# A helical minibinder against a bacterial DUF386 protein

The target was a bacterial protein containing a DUF386 domain, and the sequence used may represent just one domain of it. Its binding site comprised a helical stretch, the loop that follows, and neighboring strands.

Target sequence: MALAGMLDELIARVKDKKLLPGLQFLQALSPDFMAQKGPGFVGRFEIEEENLFALHQVYATSPESAARFEGHKKYIDLQYILGGEERILLTRLDELEPSVPYDEEKDIAFYKPKVWGEIILKAGMVAVFYPKDLHAPGLSTASGPSIVRKTVVKVRI

Starting binder, 65 residues: MSREERREELIRLFKIAERALEYQYEFMLESGASEEEIRRFEEFAERLIERYREALREVEEEEER

Structure prediction before any mutation:
Amino acid sequence: MALAGMLDELIARVKDKKLLPGLQFLQALSPDFMAQKGPGFVGRFEIEEENLFALHQVYATSPESAARFEGHKKYIDLQYILGGEERILLTRLDELEPSVPYDEEKDIAFYKPKVWGEIILKAGMVAVFYPKDLHAPGLSTASGPSIVRKTVVKVRI
Amino acid sequence: MSREERREELIRLFKIAERALEYQYEFMLESGASEEEIRRFEEFAERLIERYREALREVEEEEER
């Protein structure tokens, strides 16, 4: 289940202690970090090699029609907004509708997610997505497009 | 959590914070940050480091008698 809130408040309440090193890494990011970078910037920082690393991103938010739902198998996402705002759509894995019906000869079906809800993240907020928390990030809010400065910490399961 | 476990975790987090601050400083210089932006960053970094140093001193004082 996805959790979201202001970084310091989430750290104070988090029960899954394996998230703490990643959340506390986010506290070490200056508010001015990436202030000079424009859309298209990507960066990577290894905190503890492949077990804990950060992806830094600057981009313009997109309309909902561009939404792409993501899920992960090996990592928990800590998605932290340093600047801007974005809308992230949510779905539940067990409520997926097949986009391609079951084919008995090939033993296969394909799915498209149903939108179940959303989160609005603003500067200073972090959201936690476990592998089964499908999400479609990077979308504009009702306020229109925004330039987002984001760091995603990947915490290995 | 034992005192030793708390100390070890603080040291781990302190090393992570130091590496993160070094990365950001180099990043800001390469990106053309102004002198004022660099001064604000240095103040941020100093306060963060001092918080870790104080936390470690507190744990070490618990170990004395």

All structures and binding effects described here were computed, not measured. Each trial made several swaps in the parent, the best design up to that point, and swaps were carried forward only where stated. Residues belong to the binder unless assigned to the target.

## The target's loop and adjacent strands

Trial 1 combined F27H, F41A and F44V. In the first helix, F27 lay against target F33, M34, K37 and F41; in the second, F41 touched target S30 and F44 covered target A28 through P31. Predicted binding was much weaker. H27 kept only target F33 and F41, while A41 and V44 scarcely reached the target, and E37 sat near the like charge of target D32. The loss of buried aromatic surface was a likely cause.

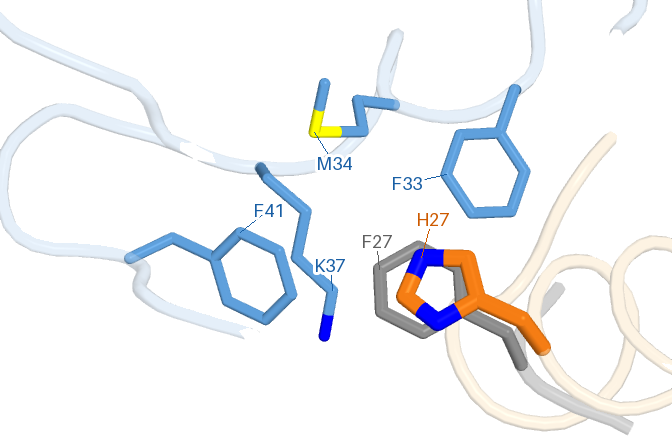
F27H beside target F33, M34, K37 and F41, with the old side chain in gray, the new one in orange and target residues in blue. Only one of the repeated predictions is pictured each time, with dashes for its possible hydrogen bonds; only those that persist from model to model count as bonds in the text.

Trial 2 introduced L13Y, Q24Y and R40K. L13 rested on target P21 and Q24, and R40 formed a salt bridge with target D32. The binder's Q24 hydrogen-bonded to the backbone of target A28 and S30 while contacting target L29 and F33. The variant underperformed badly in silico and could not be placed reliably. Tyrosine may have been too bulky to occupy the glutamine's position against the loop.

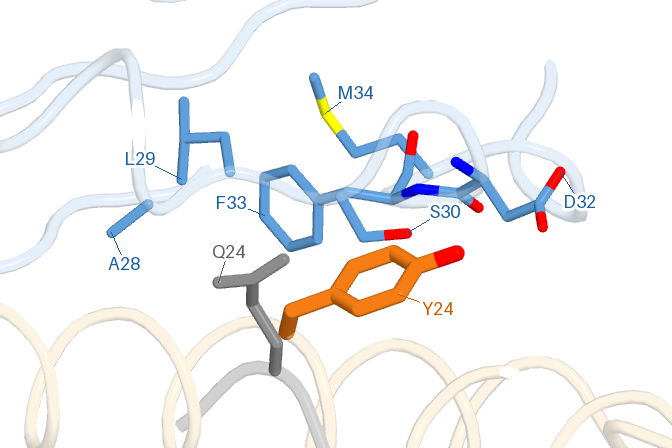
Q24Y overlaid on the parent's pose, near target A28, L29, S30 and F33.

Trial 3 tested R19V, E37N and F44V. R19 lay on target F45 and hydrogen-bonded to the backbone of target E46 and I47, E37 hydrogen-bonded to target Q36, and F44 covered the start of the loop. The swaps were expected to reduce affinity sharply. V19 retained only target F45, N37 grazed target D32, and V44 had no persistent partner. Valine has neither arginine's side-chain donors nor phenylalanine's reach, which probably mattered here.

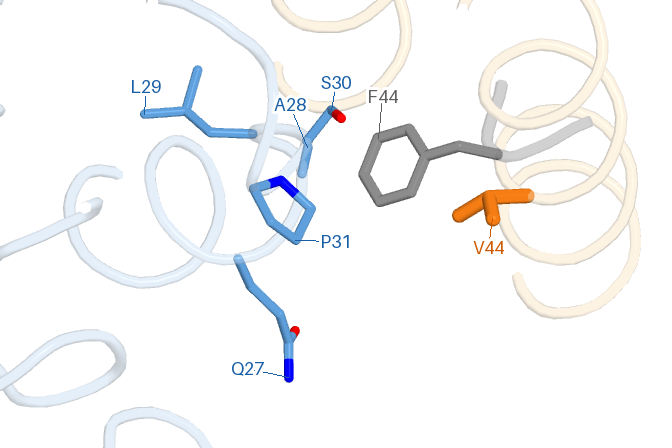
F44V beside target Q27, A28, L29, S30 and P31.

Trial 4 made R12Y, R19L and Q24Y. R12 touched target P21 and paired with target E48, while R19 and Q24 bonded to the target's backbone. The design was far inferior by the score, and no dependable binding mode emerged. Removing these polar contacts together may have left too little to orient the first helix.

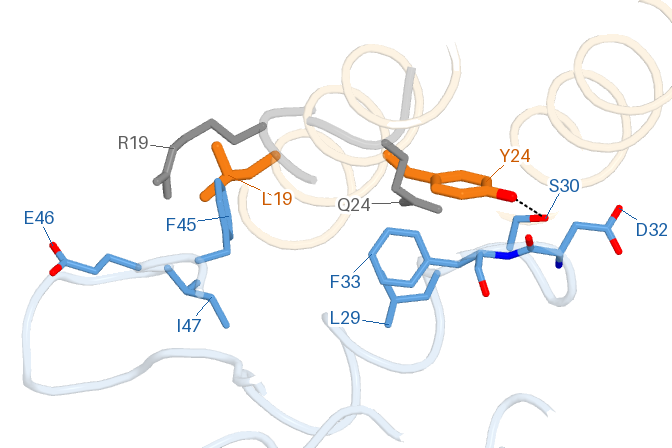
Q24Y and R19L with target L29, S30, F33, F45, E46 and I47.

## The edges of the site and the second helix

Trial 5 brought together E9Q, F27M and S31A. E9 only brushed target P21, F27 lay against target F33, M34, K37 and F41, and S31 lightly touched target Q36 and K37. The combination outperformed the parent in silico and replaced it. Q9 had no regular contact, M27 kept target F33, K37 and F41, and A31 settled against target Q36. Flexible methionine and helix-favoring alanine may have fitted this edge better, although no swap was tested alone.

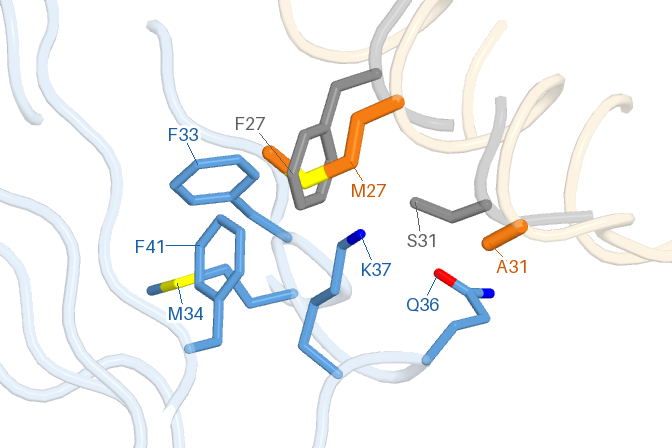
F27M and S31A beside target F33, M34, Q36, K37 and F41.

Trial 6 paired R19L with F44I, replacing the arginine on target F45 through I47 and the ring over target A28 through P31. The pair was predicted to destabilize the complex greatly. L19 hardly reached its neighbors, I44 lost steady contact, and the salt bridge from R40 disappeared. New hydrogen bonds from Y23 to target H56 and from Y52 to target Q24 did not compensate. Hydrophobicity alone seemed insufficient at the swapped positions.

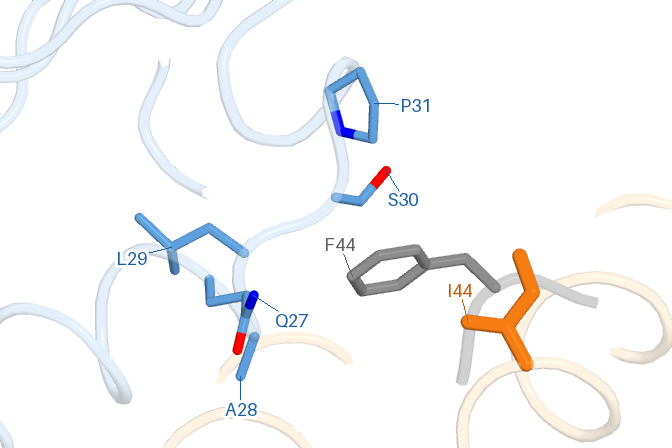
F44I with target Q27 through P31.

Trial 7 applied M27F, L29V and A31S. M27 touched target F33, K37 and F41, A31 touched target Q36, and L29 had no consistent partner. Predicted binding was weaker. F27 regained target M34, S31 made only glancing contacts, and V29 stayed off the interface. The result supported the methionine and alanine of trial 5, though valine's poorer helix propensity could also have contributed.

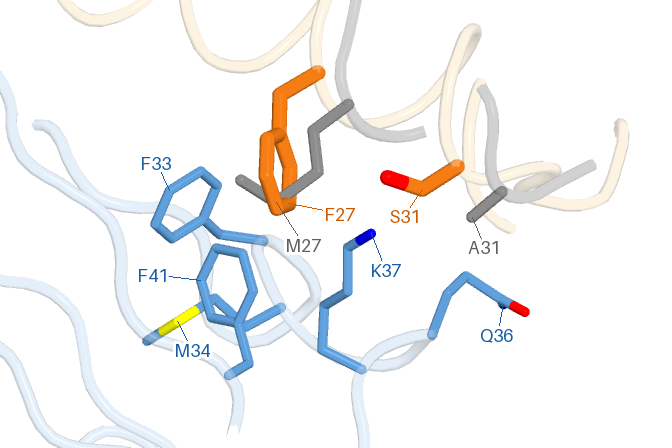
M27F and A31S near target F33, M34, Q36, K37 and F41.

In trial 8, L13V changed a residue resting on target P21, and F44L changed the ring over target A28 through P31. A large reduction in affinity was predicted. V13 touched target Q24 instead, L44 made no lasting contact, and R40 lost its salt bridge to target D32. Leucine probably could not hold the second helix against the loop as the broad ring had.

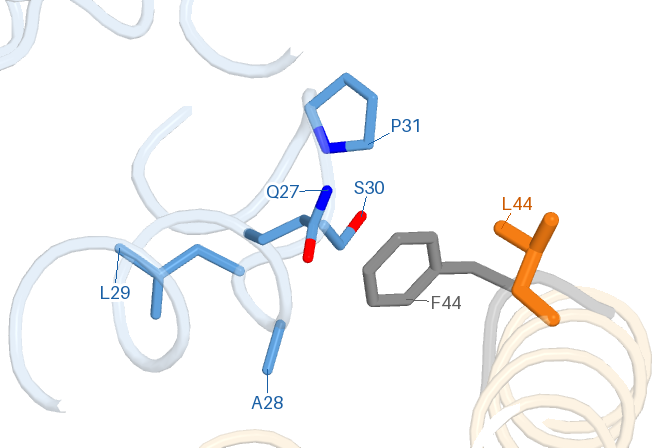
F44L beside target Q27 through P31.

Trial 9 combined L13G and F41L, whose original side chains touched target P21 and S30, respectively. Predicted binding was stronger, and this design became the parent. G13 only skimmed target Q24, and L41 target S30. I16 gained target P21, while M27 lost target K37 and A31 lost target Q36. Removing the side chain at position 13 may have let the helix settle differently, but the contacts did not clearly explain the gain.

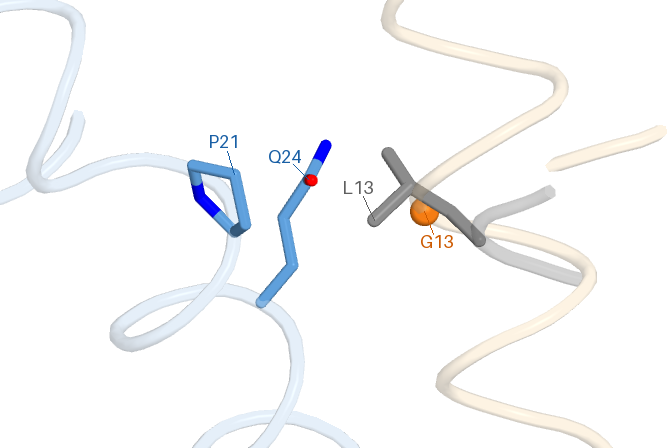
L13G next to target P21 and Q24.

## The center of the interface

Trial 10 made R19M, R40K and F44N. R19 bonded to the backbone of target E46 and I47, R40 paired with target D32, and F44 covered target A28 through P31. The variant was far inferior by the score. K40 preserved the salt bridge, but M19 lay on target F45 and I47 without hydrogen bonds, and N44 had no stable contact. The swaps at 19 and 44 were therefore the likelier causes.

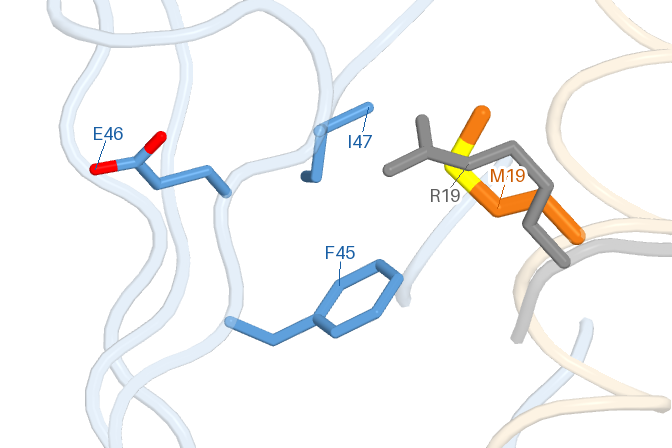
R19M with target F45, E46 and I47.

Trial 11 tested I16P and R40N. I16 nestled among target P21, F25 and I47, and R40 paired with target D32. These swaps were expected to reduce affinity substantially. P16 lost target I47 and N40 lost the salt bridge, although R51 formed one with target D8. Proline lacks a backbone NH and probably distorted the helix, consistent with R12 leaving target P21.

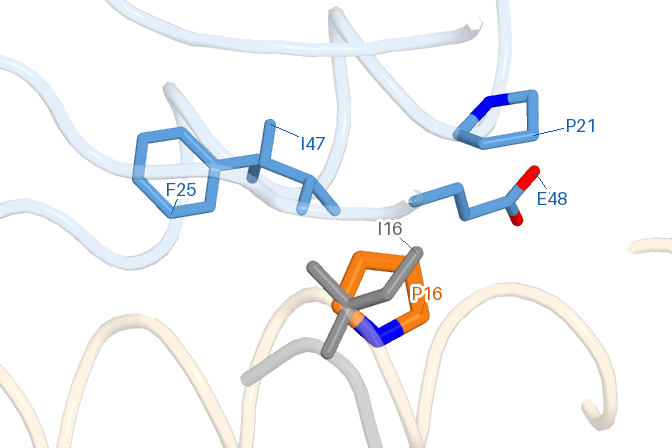
I16P among target P21, F25, I47 and E48.

Trial 12 introduced R12H and Q24F. R12 touched target P21 and paired with target E48, and Q24 bonded to the backbone of target A28 and S30. The design fell far below the parent in silico. H12 kept target P21 but exchanged the salt bridge for a hydrogen bond. F24 contacted target F25, A28, L29 and F33, yet its ring could not make the backbone bonds. Added nonpolar contact apparently did not repay these polar losses.

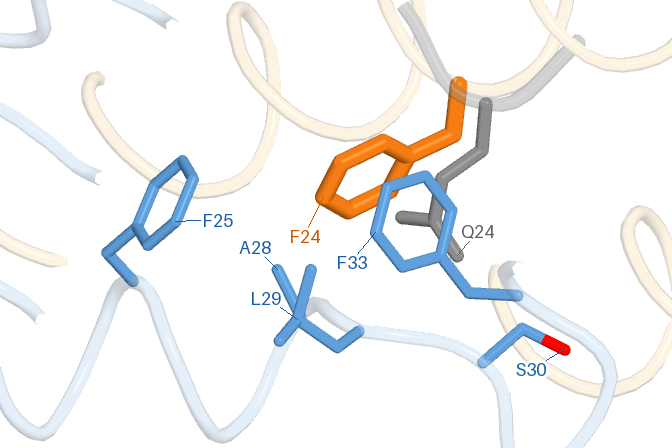
F24, from the Q24F swap, beside target F25, A28, L29, S30 and F33.

Trial 13 combined A17F, R19Q and L41N. A17 and L41 just reached target A28 and S30, respectively, and R19 spanned target F45 through I47. Predicted binding was much weaker. F17 pressed on target Q24 and A28, Q19 kept target F45 and only the backbone bond to target I47, and N41 remained marginal. R12 also lost its salt bridge and I16 lost target I47, suggesting that the new ring shifted the helix.

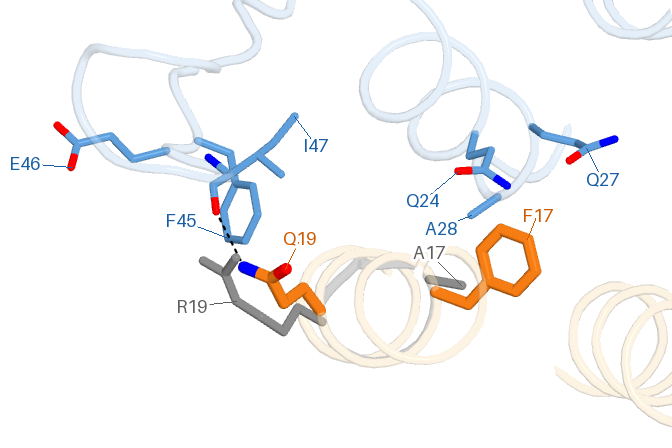
R19Q and A17F with target Q24, Q27, A28, F45, E46 and I47.

Trial 14 applied A17F, A20Y and F44H. A17 grazed target A28, A20 sat on target F25, and F44 covered the start of the loop. The swaps were predicted to destabilize the complex severely, and the binder's placement was uncertain. Rings in place of both alanines probably crowded the interface, obscuring any effect of the histidine.

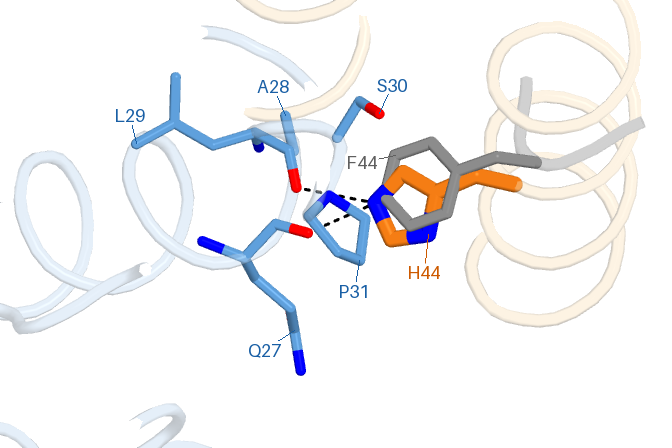
F44H near target Q27 through P31.

Trial 15 made I16E, A33M and E37R. I16 contacted target P21, F25 and I47, A33 lay in the binder's loop without a steady partner, and E37 bonded to target Q36. The variant underperformed by a wide margin in silico, giving no trustworthy complex. A carboxylate in a hydrophobic patch, close to target E48, was the most plausible cause.

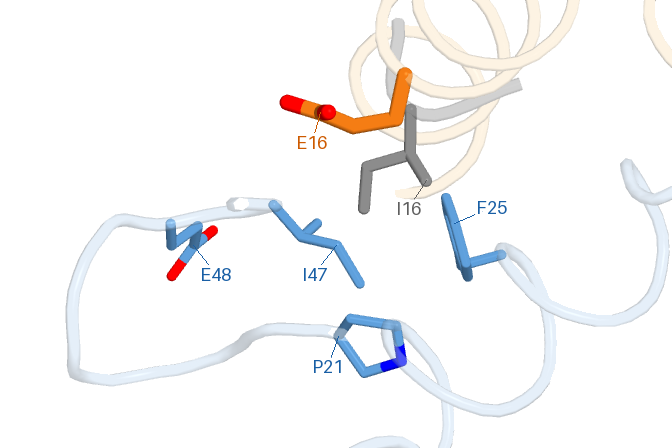
I16E with target P21, F25, I47 and E48.

Trial 16 paired A17E with Q24D. A17 lay just within reach of target A28, and Q24 bonded to the loop region's backbone. Affinity was expected to drop steeply, and no convincing arrangement was found. Aspartate is shorter than glutamine and lacks its amide donor, and both new charges would probably have been costly to bury.

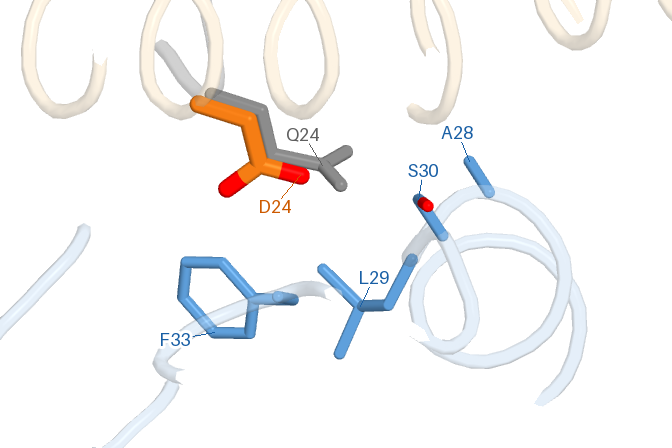
Q24D overlaid on the parent's pose, beside target A28, L29, S30 and F33.

## The face toward the target's helix

Trial 17 tested Q9M, G13H and R19F. Q9 now rested on target L20, G13 skimmed target Q24, and R19 spanned target F45 through I47. The design was inferior by the score. M9 loosened its contact, H13 reached target L20, P21 and Q24, and F19 kept only target F45. The histidine's added contacts seemingly did not offset the missing backbone bonds.

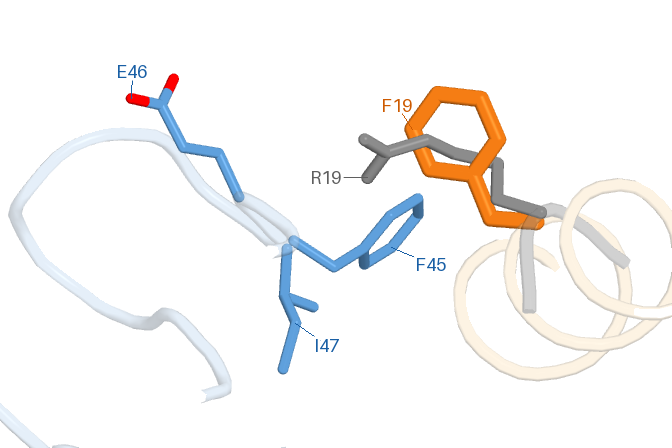
R19F beside target F45, E46 and I47.

Trial 18 combined G13Q, near target Q24, with F44L, over target A28 through P31. Predicted binding was weaker. Q13 touched target P21 and Q24, while R12 and I16 lost target P21, and L44 held only target S30. That remaining contact may explain why the decline was milder than in trial 8, although the parents and accompanying swaps differed.

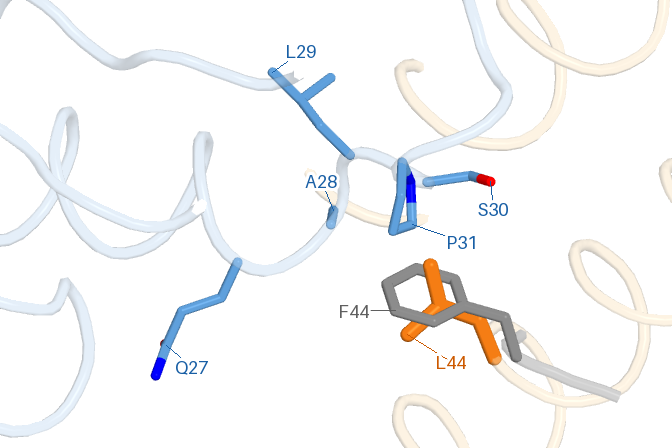
F44L with target Q27, A28, L29, S30 and P31.

Trial 19 made A20L and Y52Q. A20 sat on target F25, and Y52 brushed target Q24. The variant underperformed heavily in silico. L20 contacted target F25, A28, L29 and F45, and Q52 had no regular partner. However, R12 lost target P21 and E48, and I16 lost target P21. Leucine probably acted as a wedge, gaining local contact while lifting the earlier part of the helix.

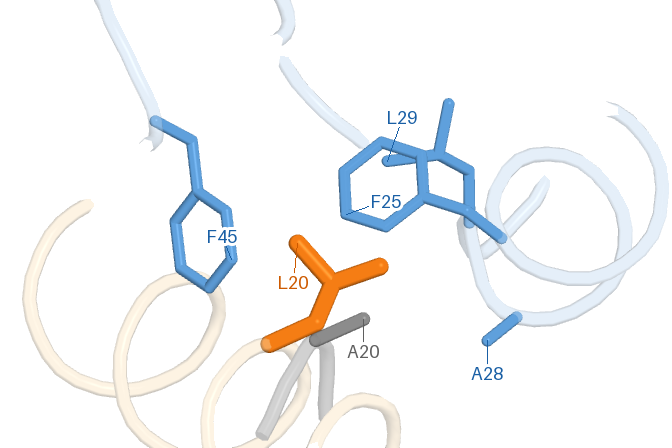
A20L among target F25, A28, L29 and F45.

## The interface as a whole

The best design was that of trial 9, carrying E9Q, L13G, F27M, S31A and F41L. Its predicted binding was much stronger than that of the starting design, and its interface was modelled with confidence.

Final binder: MSREERREQLIRGFKIAERALEYQYEMMLEAGASEEEIRRLEEFAERLIERYREALREVEEEEER

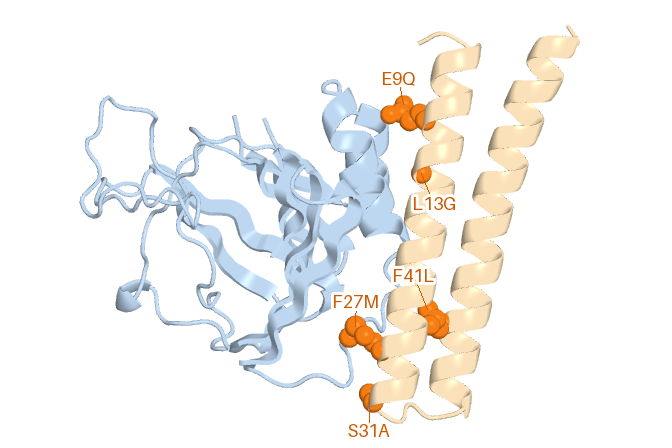
The final complex, with the target in pale blue, the binder in pale orange and side chains that differ from the start as orange spheres.

Because swaps were always tested in groups, preferences at single positions remained inferences. The predictions favored a hydrophobic center, with I16 among target P21, F25 and I47, a small A20 over target F25, and F44 across target A28 through P31. Y23, on target F33, F45 and H56, and L48, on target A28, completed this surface but were never varied.

Around that center, the predictions favored long polar side chains: R19 bonding to the backbone of target E46 and I47, Q24 bonding to that of target A28 and S30, and R12 and R40 pairing with target E48 and D32. The edges accommodated smaller or more flexible residues, namely G13, M27, A31 and L41. The predictions argued against bulk at positions 17 and 20, proline or charge at 16, and any of the tested replacements for R19, Q24 or F44, even when the new side chain touched more of the target.